Client: The target is the IstB-like ATP-binding domain-containing protein from Lactococcus lactis subsp. cremoris.

Target sequence: MAFAKEVSEYYYTGGEGNTVVSGPAGTGKSHLAMSILKDCLQHTDLTVIFASWSEVLHLIKDSFDNKDSFYSTEYFMEVFRNTDLLVIDDIGSEKITEWSMSLLTEVLDARTKTIITTNLKSDEIRKKYHNRTYSRLFRGIGKKHSILKILKISVLVNCHSRRKQ

Starting nanobody, numbered sequentially along the chain: QVQLQESGGGLVQAGGSLRLSCAASGTKFRIYVMGWYRQAPGKERELVASILISGSTKYADSVKGRFTISRDNAKNTVYLQMNSLKPEDTAVYYCAVPDLGGVRIVGPPLYWGQGTQVTVSS

Folding the sequences together gives this model.
């Protein structure tokens, strides 16, 4: 809770760079990411979006055959380009194809700040994604490590919690 | 909670024109897509036209060249200019936007207007 407020404030006061929250399934990564967006919305008029990555890909694929769908690739790119703070939730749970990887890279290229959650470890991300995509995911992290380290430390602490039992 | 106010339906002779309007209010967030669906008696609801906040448009094949969708982003209002109307265009026309409350999830349910009747007589 207090941690989510710190990350939210970092971004709504002009912080840049991506945040990658990684850890095993069930460690509360998505809840943390959602809490960050809720805090931002509570304190500002900024636009915030929580996007399940598999849902985005599903909706775009559906739009290829469903002429009644609003949810085309162009729609999502407009949304993602213009959203002030974006969470892309749970990358790596989908079938990673050249198409889906190119789309993810395009989204990351269009933005200066994005929060990403994943069950994949850093070495798994490097194996599954092109070097360009990997570089974009971790853009800005090496300059100031504070946000990434804080989120990784918090996720590791949550992984040892027995409350889910 | 977004609210939609539709206007502009009615009865018109074949070959005539109508202009539908739909104003969205009750949200401080951008409305990235707005559009019109229609439902004729005994048929399923179908997309007629949609327009992105960028101005990019999509049309059903049956209305291309006859209908024009536009929007005024400052007023959150979408318009449908319907020219060269045919009896098969007779339907209830619904304005639709994605649900825009709170923290938005991607691919939200649509909010629908009350619908406005368009009747094209031969």
């Amino acid at each position: 809770m207090a941690f989510a407020k710190e990350v939210s404030e970092y971004y709504y006061t002009g912080g840049e760079g991506n945040t990658v929250v990684s850890g095993p399934a069930g460690t509360g990564k998505s809840h943390l990411a959602m809490s960050i967006l809720k805090d931002c919305l509570q304190h500002t008029d900024l636009t915030v979006i929580f996007a399940s990555w598999s849902e985005v890909l599903h909706l775009i694929k559906d739009s290829f055959d469903n002429k009644d769908s609003f949810y085309s690739t162009e729609y999502f790119m407009e949304v993602f380009r213009n959203t002030d703070l974006l969470v892309i939730d749970d990358i790596g749970s989908e079938k990673i194809t050249e198409w889906s990887m190119s789309l993810l890279t395009e989204v990351l290229d269009a933005r200066t700040k994005t929060i990403i959650t994943t069950n994949l470890k850093s070495d798994e991300i490097r194996k599954k994604y092109h070097n360009r995509t990997y570089s974009r995911l971790f853009r800005g992290i090496g300059k100031k490590h504070s946000i990434l380290k804080i989120l990784k430390i918090s996720v590791l602490v949550n992984c040892h919690s027995r409350r889910k039992q | 909670q977004v609210q939609l106010q539709e206007s502009g339906g009615g009865l018109v002779q074949a070959g005539g024109s109508l202009r539908l309007s739909c104003a969205a209010s009750g949200t401080k967030f951008r409305i990235y897509v707005m559009g019109w669906y229609r439902q004729a008696p005994g048929k399923e609801r179908e997309l007629v036209a949609s327009i992105l906040i960028s101005g990019s448009t999509k049309y059903a094949d049956s209305v291309k060249g006859r209908f024009t969708i536009s929007r005024d982003n400052a007023k959150n209002t979408v318009y449908l200019q319907m020219n060269s109307l045919k009896p098969e265009d007779t339907a209830v026309y619904y304005c639709a936007v994605p649900d825009l409350g709170g923290v938005r999830i991607v691919g939200p349910p649509l909010y629908w207007g009350q619908g406005t009747q368009v009747t094209v007589s031969s």

Consultant: The structures and binding effects that follow come from computation, not measurement.

Client: What does P108F do in the nanobody's CDR3?

Consultant: P108 rests against target Y71 and hydrogen-bonds to it through the backbone. The variant is predicted to bind more weakly. F108 finds no stable contact, the binder shifts, and its Y32 leaves target Y75 and E78. The ring apparently fits poorly in these surroundings, and the starting design remains the current lead.

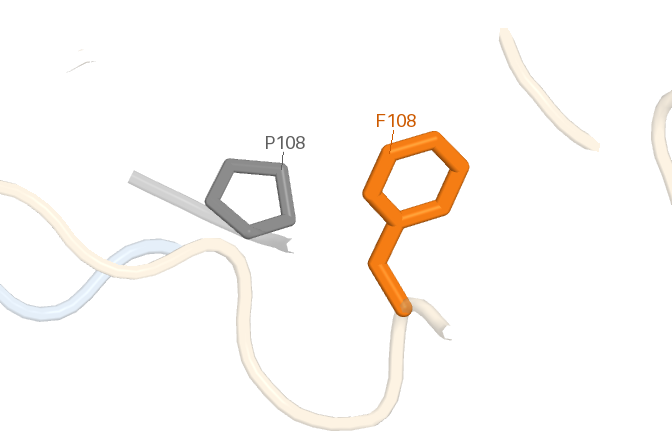
P108F, with the old binder laid onto the new pose and no target residue near enough to draw; close-ups show old side chains gray, new ones orange and target residues blue. The close-ups each come from a single predicted structure, whose polar contacts are dashed; the discussion ignores those that don't recur across predictions.

Client: What about F29L/K58D/V106T?

Consultant: F29 in CDR1 grazes target T47, and K58 in CDR2 hydrogen-bonds to the backbone of target K67 and S69. V106 in CDR3 pairs backbones with target F50 and contacts A51, E55, V56 and F76. Predicted affinity falls sharply. L29 and D58 make no lasting contacts, and T106 keeps only target E55. Losses in both CDR2 and CDR3 probably contribute.

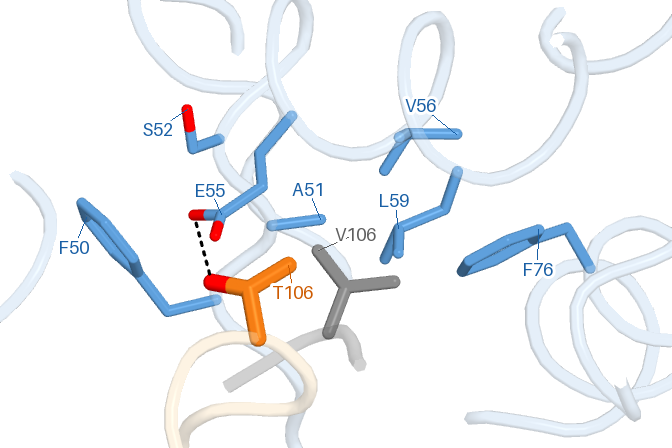
V106T near target F50, A51, E55, V56 and F76.

Client: And Y32N/S50D/R104Q?

Consultant: Y32 in CDR1 lies against target Y75, E78, V79 and N82. Binder S50 in CDR2 touches target F70, and R104 in CDR3 pairs backbones with target F50. The combination is computed to be highly unfavorable, with no reliable placement on the target. Removing a broad aromatic contact or putting a charge beside F70 could each be responsible.

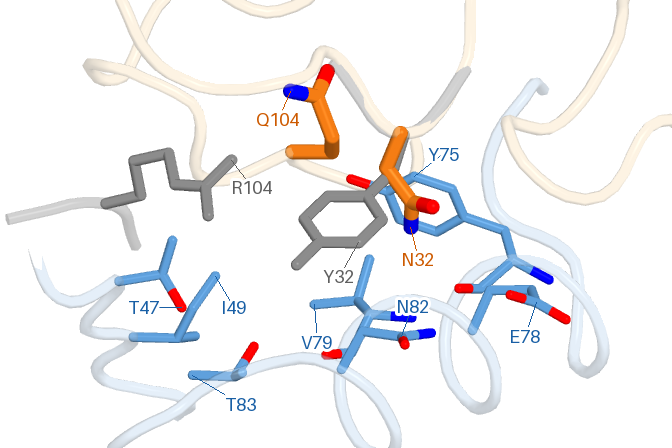
Y32N/R104Q laid onto the earlier pose, near target I49, Y75, E78, V79 and N82.

Client: How does S50L/L52Y/S54V fare in CDR2?

Consultant: S50 meets target F70, L52 sits against target E74 and Y75, and S54 touches target E78. This variant is predicted to bind far more weakly, and its position is uncertain. All three side chains grow, so crowding is plausible.

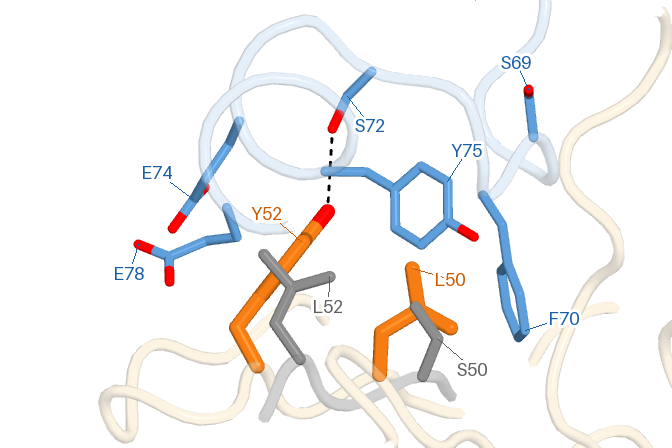
S50L/L52Y near target F70, E74, Y75 and E78.

Client: What happens with S54T?

Consultant: S54 sits against E78 on a target helix. Predicted affinity rises. T54 keeps that contact and adds a hydrogen bond to target E74. Threonine retains the hydroxyl, and its extra methyl may help orient it toward the carboxylate. This variant becomes the current lead.

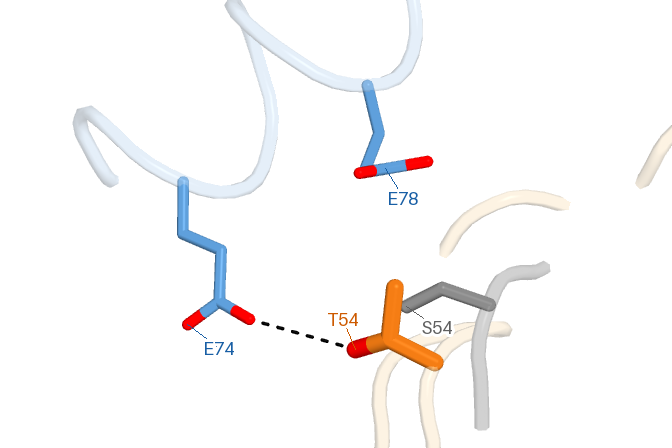
S54T beside target E74 and E78.

Client: What of F29D/V103I/V106A?

Consultant: In the current lead, F29 touches target T47 and V106 touches target E55. V103 in CDR3 nestles among target M34, L37, L41 and V48 and pairs backbones with F50. The variant is predicted to bind more tightly. D29 has no stable contact, while I103 meets target M34, K38, L41 and V48. A106 now makes the backbone bond to target F50 and contacts A51, F76 and F80. CDR3 may sit better on this hydrophobic surface, though no substitution can be credited individually. All three carry forward.

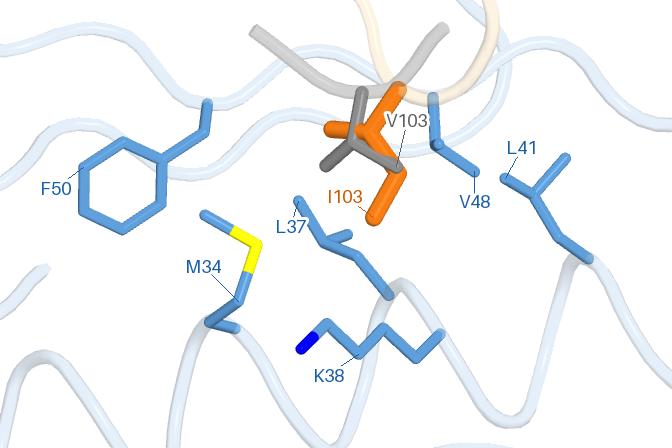
V103I among target M34, L37, K38, L41, V48 and F50.

Client: And L52N/K58R/G107Y?

Consultant: L52 contacts target E74 and Y75, and K58 bonds to the backbone of target K67 and S69. G107 in CDR3 skims target L59, Y71 and F76. Predicted affinity falls steeply. R58 preserves the backbone bonds and Y107 reaches target L59, but N52 only brushes E74, and binder T54 loses its bond to that residue. Looser CDR2 packing is one likely cause.

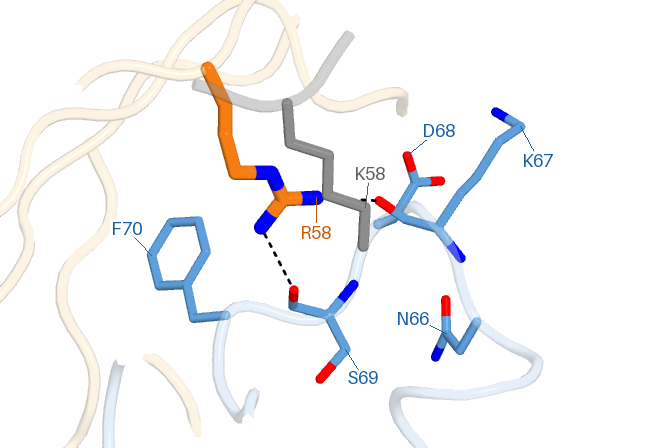
K58R beside target N66 through F70.

Client: What does P98V do?

Consultant: P98 in CDR3 leans on target Y71. The substitution is computed to be strongly unfavorable, leaving no dependable binding pose. Proline may help shape this version of the loop, but the contacts don't settle the cause.

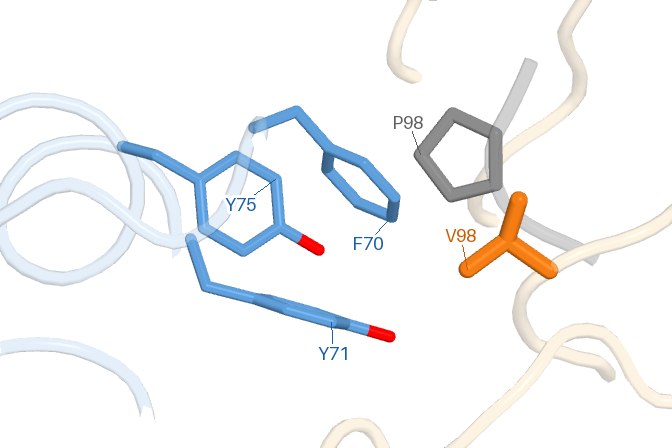
P98V near target F70, Y71 and Y75.

Client: What about P98V/P108F/L110I?

Consultant: Both prolines touch target Y71, with P108 also bonding to it through the backbone. L110, also in CDR3, contacts target F70 and Y71. Predicted affinity rises, and this becomes the current lead. F108 keeps the backbone bond and settles among target A51, V56, L59, Y71, F76 and F80. V98 meets target F70, Y71 and Y75, while I110 retains leucine's partners. Binder L100 and I105 also gain target V79 and M34, respectively.

P98V and P108F are each computed to be unfavorable alone, the latter in the starting design, so context matters. Replacing both prolines may let the loop rearrange and bury the ring, though L110I and the earlier substitutions could contribute.

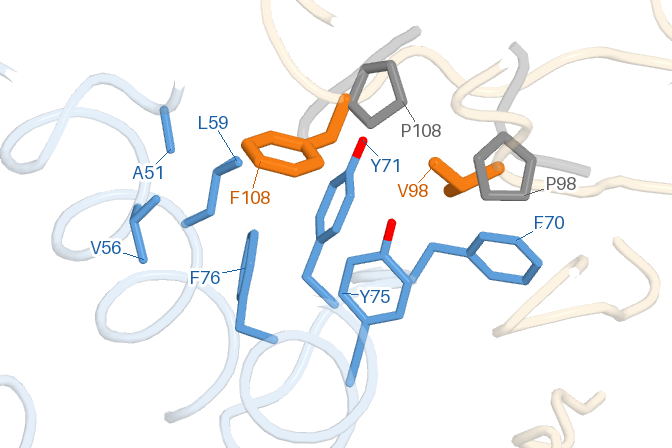
P98V/P108F with target A51, V56, L59, F70, Y71, Y75 and F76.

Client: How does K58E fare?

Consultant: K58 now hydrogen-bonds to the backbone of target S69. The variant is predicted to bind much more weakly and has no convincing pose. Glutamate cannot donate that bond, and nearby target D68 may repel it.

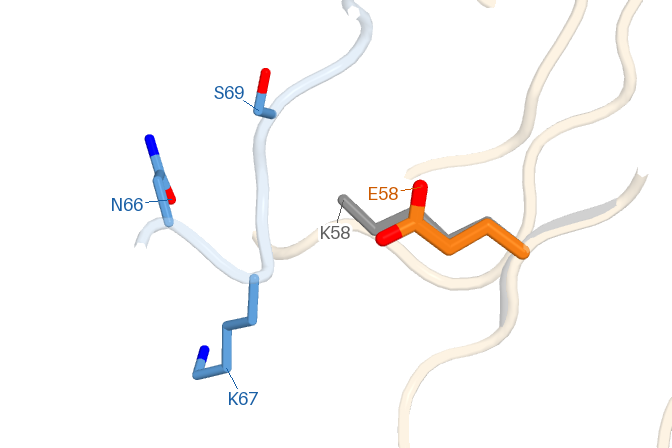
K58E laid onto the earlier pose, beside target N66, K67 and S69.

Client: And R30S/G35W/G102M?

Consultant: In CDR1, R30 touches target N82 and G35 lies just within reach of target F70. G102 in CDR3 grazes target V48. Predicted affinity falls a long way, and the binder cannot be placed reliably. The glycine sites may lack room for large side chains, and losing arginine's contact could add to the cost.

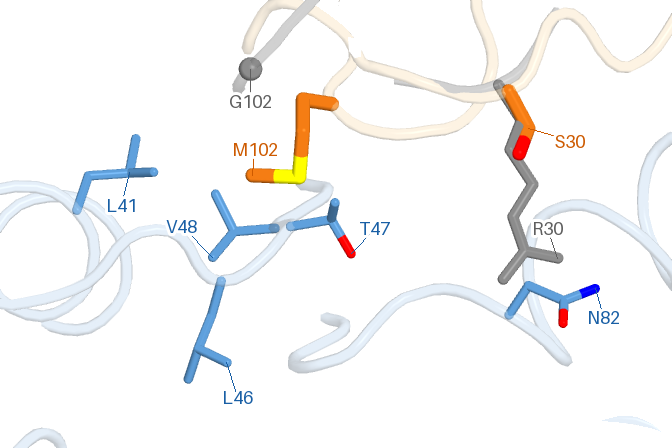
R30S/G102M laid onto the earlier pose, near target L41, T47, V48 and N82.

Client: What comes of S56R/V97L/I105M?

Consultant: S56 in CDR2 hydrogen-bonds to target E74. In CDR3, V97 brushes target F70 and I105 contacts target M34. The set is computed to be very unfavorable. L97 remains peripheral and M105 adds target F50, but R56 hardly reaches E74. Binder T54 also loses its E74 bond, and F108 loses target F80. Despite its complementary charge, arginine may be too long to replace serine here.

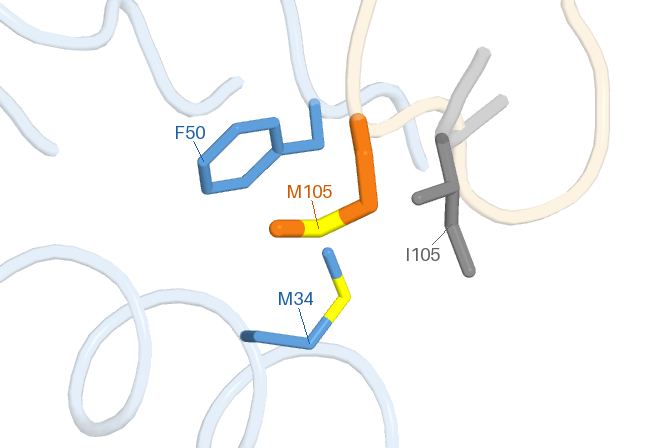
I105M beside target M34 and F50.

Client: What about I53M/T54A/K58Q in CDR2?

Consultant: I53 lightly touches target E78, T54 bonds to target E74 and contacts E78, and K58 bonds to the backbone of target S69. This variant is predicted to bind far more weakly. M53 and A54 make backbone hydrogen bonds to E78, but alanine has no hydroxyl for E74, and Q58 only skims target K67 and S69. The new bonds apparently fail to make up for the lost ones.

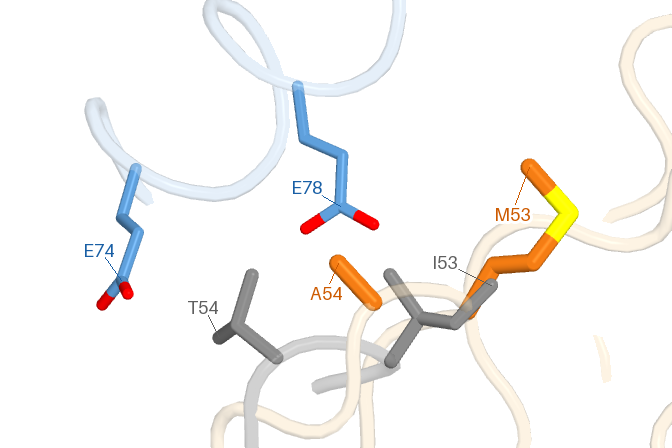
I53M/T54A beside target E74 and E78.

Client: And Y32W/G35T/F108I?

Consultant: Y32 covers target Y75, E78, V79 and N82, and G35 grazes target F70. F108 fills the hydrophobic patch around target V56, L59, Y71 and F76. Predicted affinity falls heavily, with no trustworthy pose. Added bulk in CDR1 and the missing CDR3 ring are both possible causes.

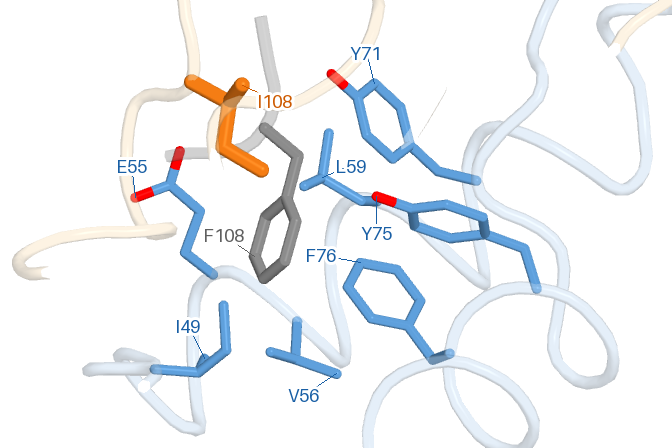
F108I near target V56, L59, Y71, Y75 and F76.

Client: How does D29E/G35Y/L52W do?

Consultant: In the current lead, D29 touches target T47, G35 is marginally in contact with target F70, and L52 rests on target E74 and Y75. The combination is computed to be strongly unfavorable, and its placement is unresolved. The two large rings seem likelier to disrupt the fit than the conservative D29E.

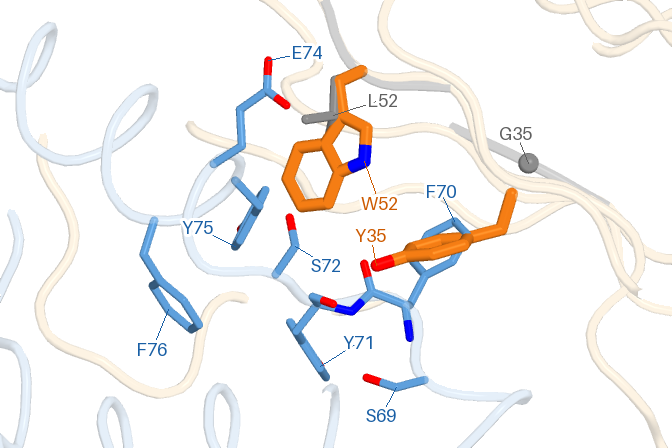
G35Y/L52W laid onto the earlier pose, near target F70, Y71, E74 and Y75.

Client: What does L52N do by itself?

Consultant: L52 lies against target E74 and the ring of Y75. Predicted affinity falls sharply, and no well-defined pose emerges. Asparagine is close in size but polar, which suggests that this site needs leucine's nonpolar surface. The aromatic replacements, though never isolated, hint that shape matters too.

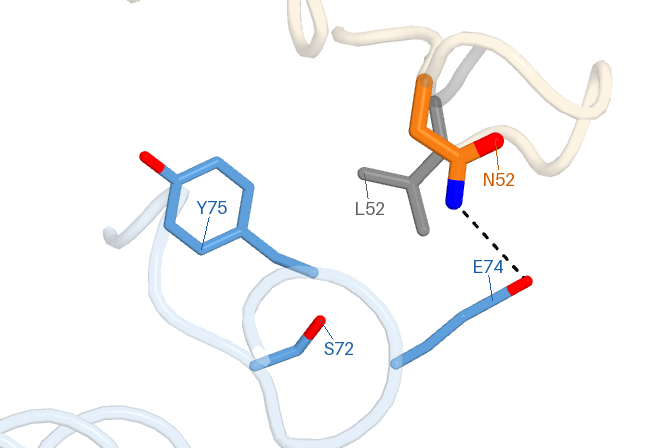
L52N beside target S72, E74 and Y75.

Client: And S56R/I103F/F108I?

Consultant: S56 bonds to target E74, I103 contacts target M34, L37, L41 and V48, and F108 occupies the patch around target F76. The variant is predicted to bind much more weakly. R56 touches E74 without a hydrogen bond, and binder T54 loses its own. F103 gains a backbone bond to target F50 but gives up L37. I108 keeps target L59, Y71 and F76 but loses A51, V56 and F80. Weaker polar anchoring and a less well filled patch probably both count.

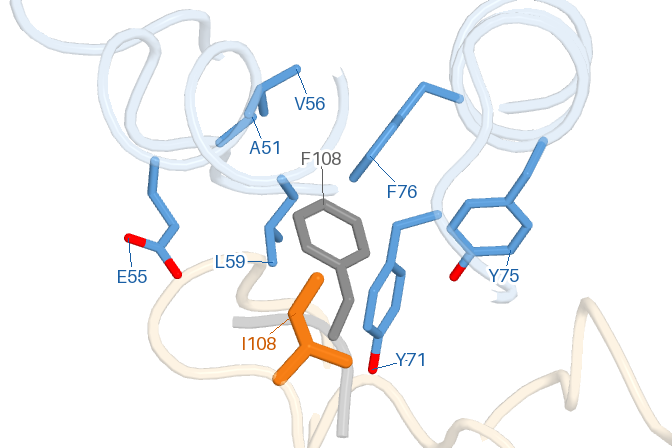
F108I among target A51, V56, L59, Y71 and F76.

Client: Which design comes out best overall?

Consultant: The one carrying F29D/S54T/P98V/V103I/V106A/P108F/L110I. It is predicted to bind far more tightly than the start, with a confidently modelled interface.

Final sequence: QVQLQESGGGLVQAGGSLRLSCAASGTKDRIYVMGWYRQAPGKERELVASILITGSTKYADSVKGRFTISRDNAKNTVYLQMNSLKPEDTAVYYCAVVDLGGIRIAGFPIYWGQGTQVTVSS

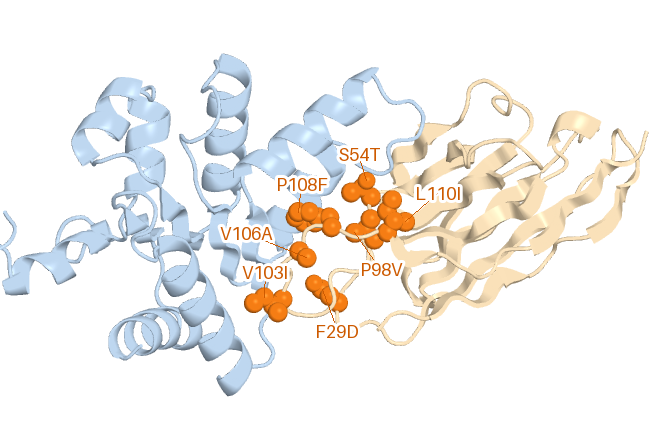
The final complex, with the target pale blue, the binder pale orange and side chains that differ from the start as orange spheres.

Client: What does this target want from a binder?

Consultant: The predictions favor hydrophobic CDR3 side chains fitted together as a set. Binder F108 fills the patch around target V56, L59, F76 and F80, accompanied by V98 and I110 against target F70 and Y71. Binder I103 covers target M34, L37, L41 and V48.

Beside these, they favor an aromatic Y32 and a nonpolar L52 against target Y75, short hydroxyl side chains at binder 54 and 56 for target E74, and lysine at 58 for the backbone of target S69. Framework Y37 and L47 hold the target's D68 and F70.

They argue against an acid at binder 58, asparagine at 52, and replacing either CDR3 proline on its own. Bulk at 35, 50 or 52, arginine at 56 and isoleucine at 108 also look best avoided, although that evidence comes only from combined substitutions.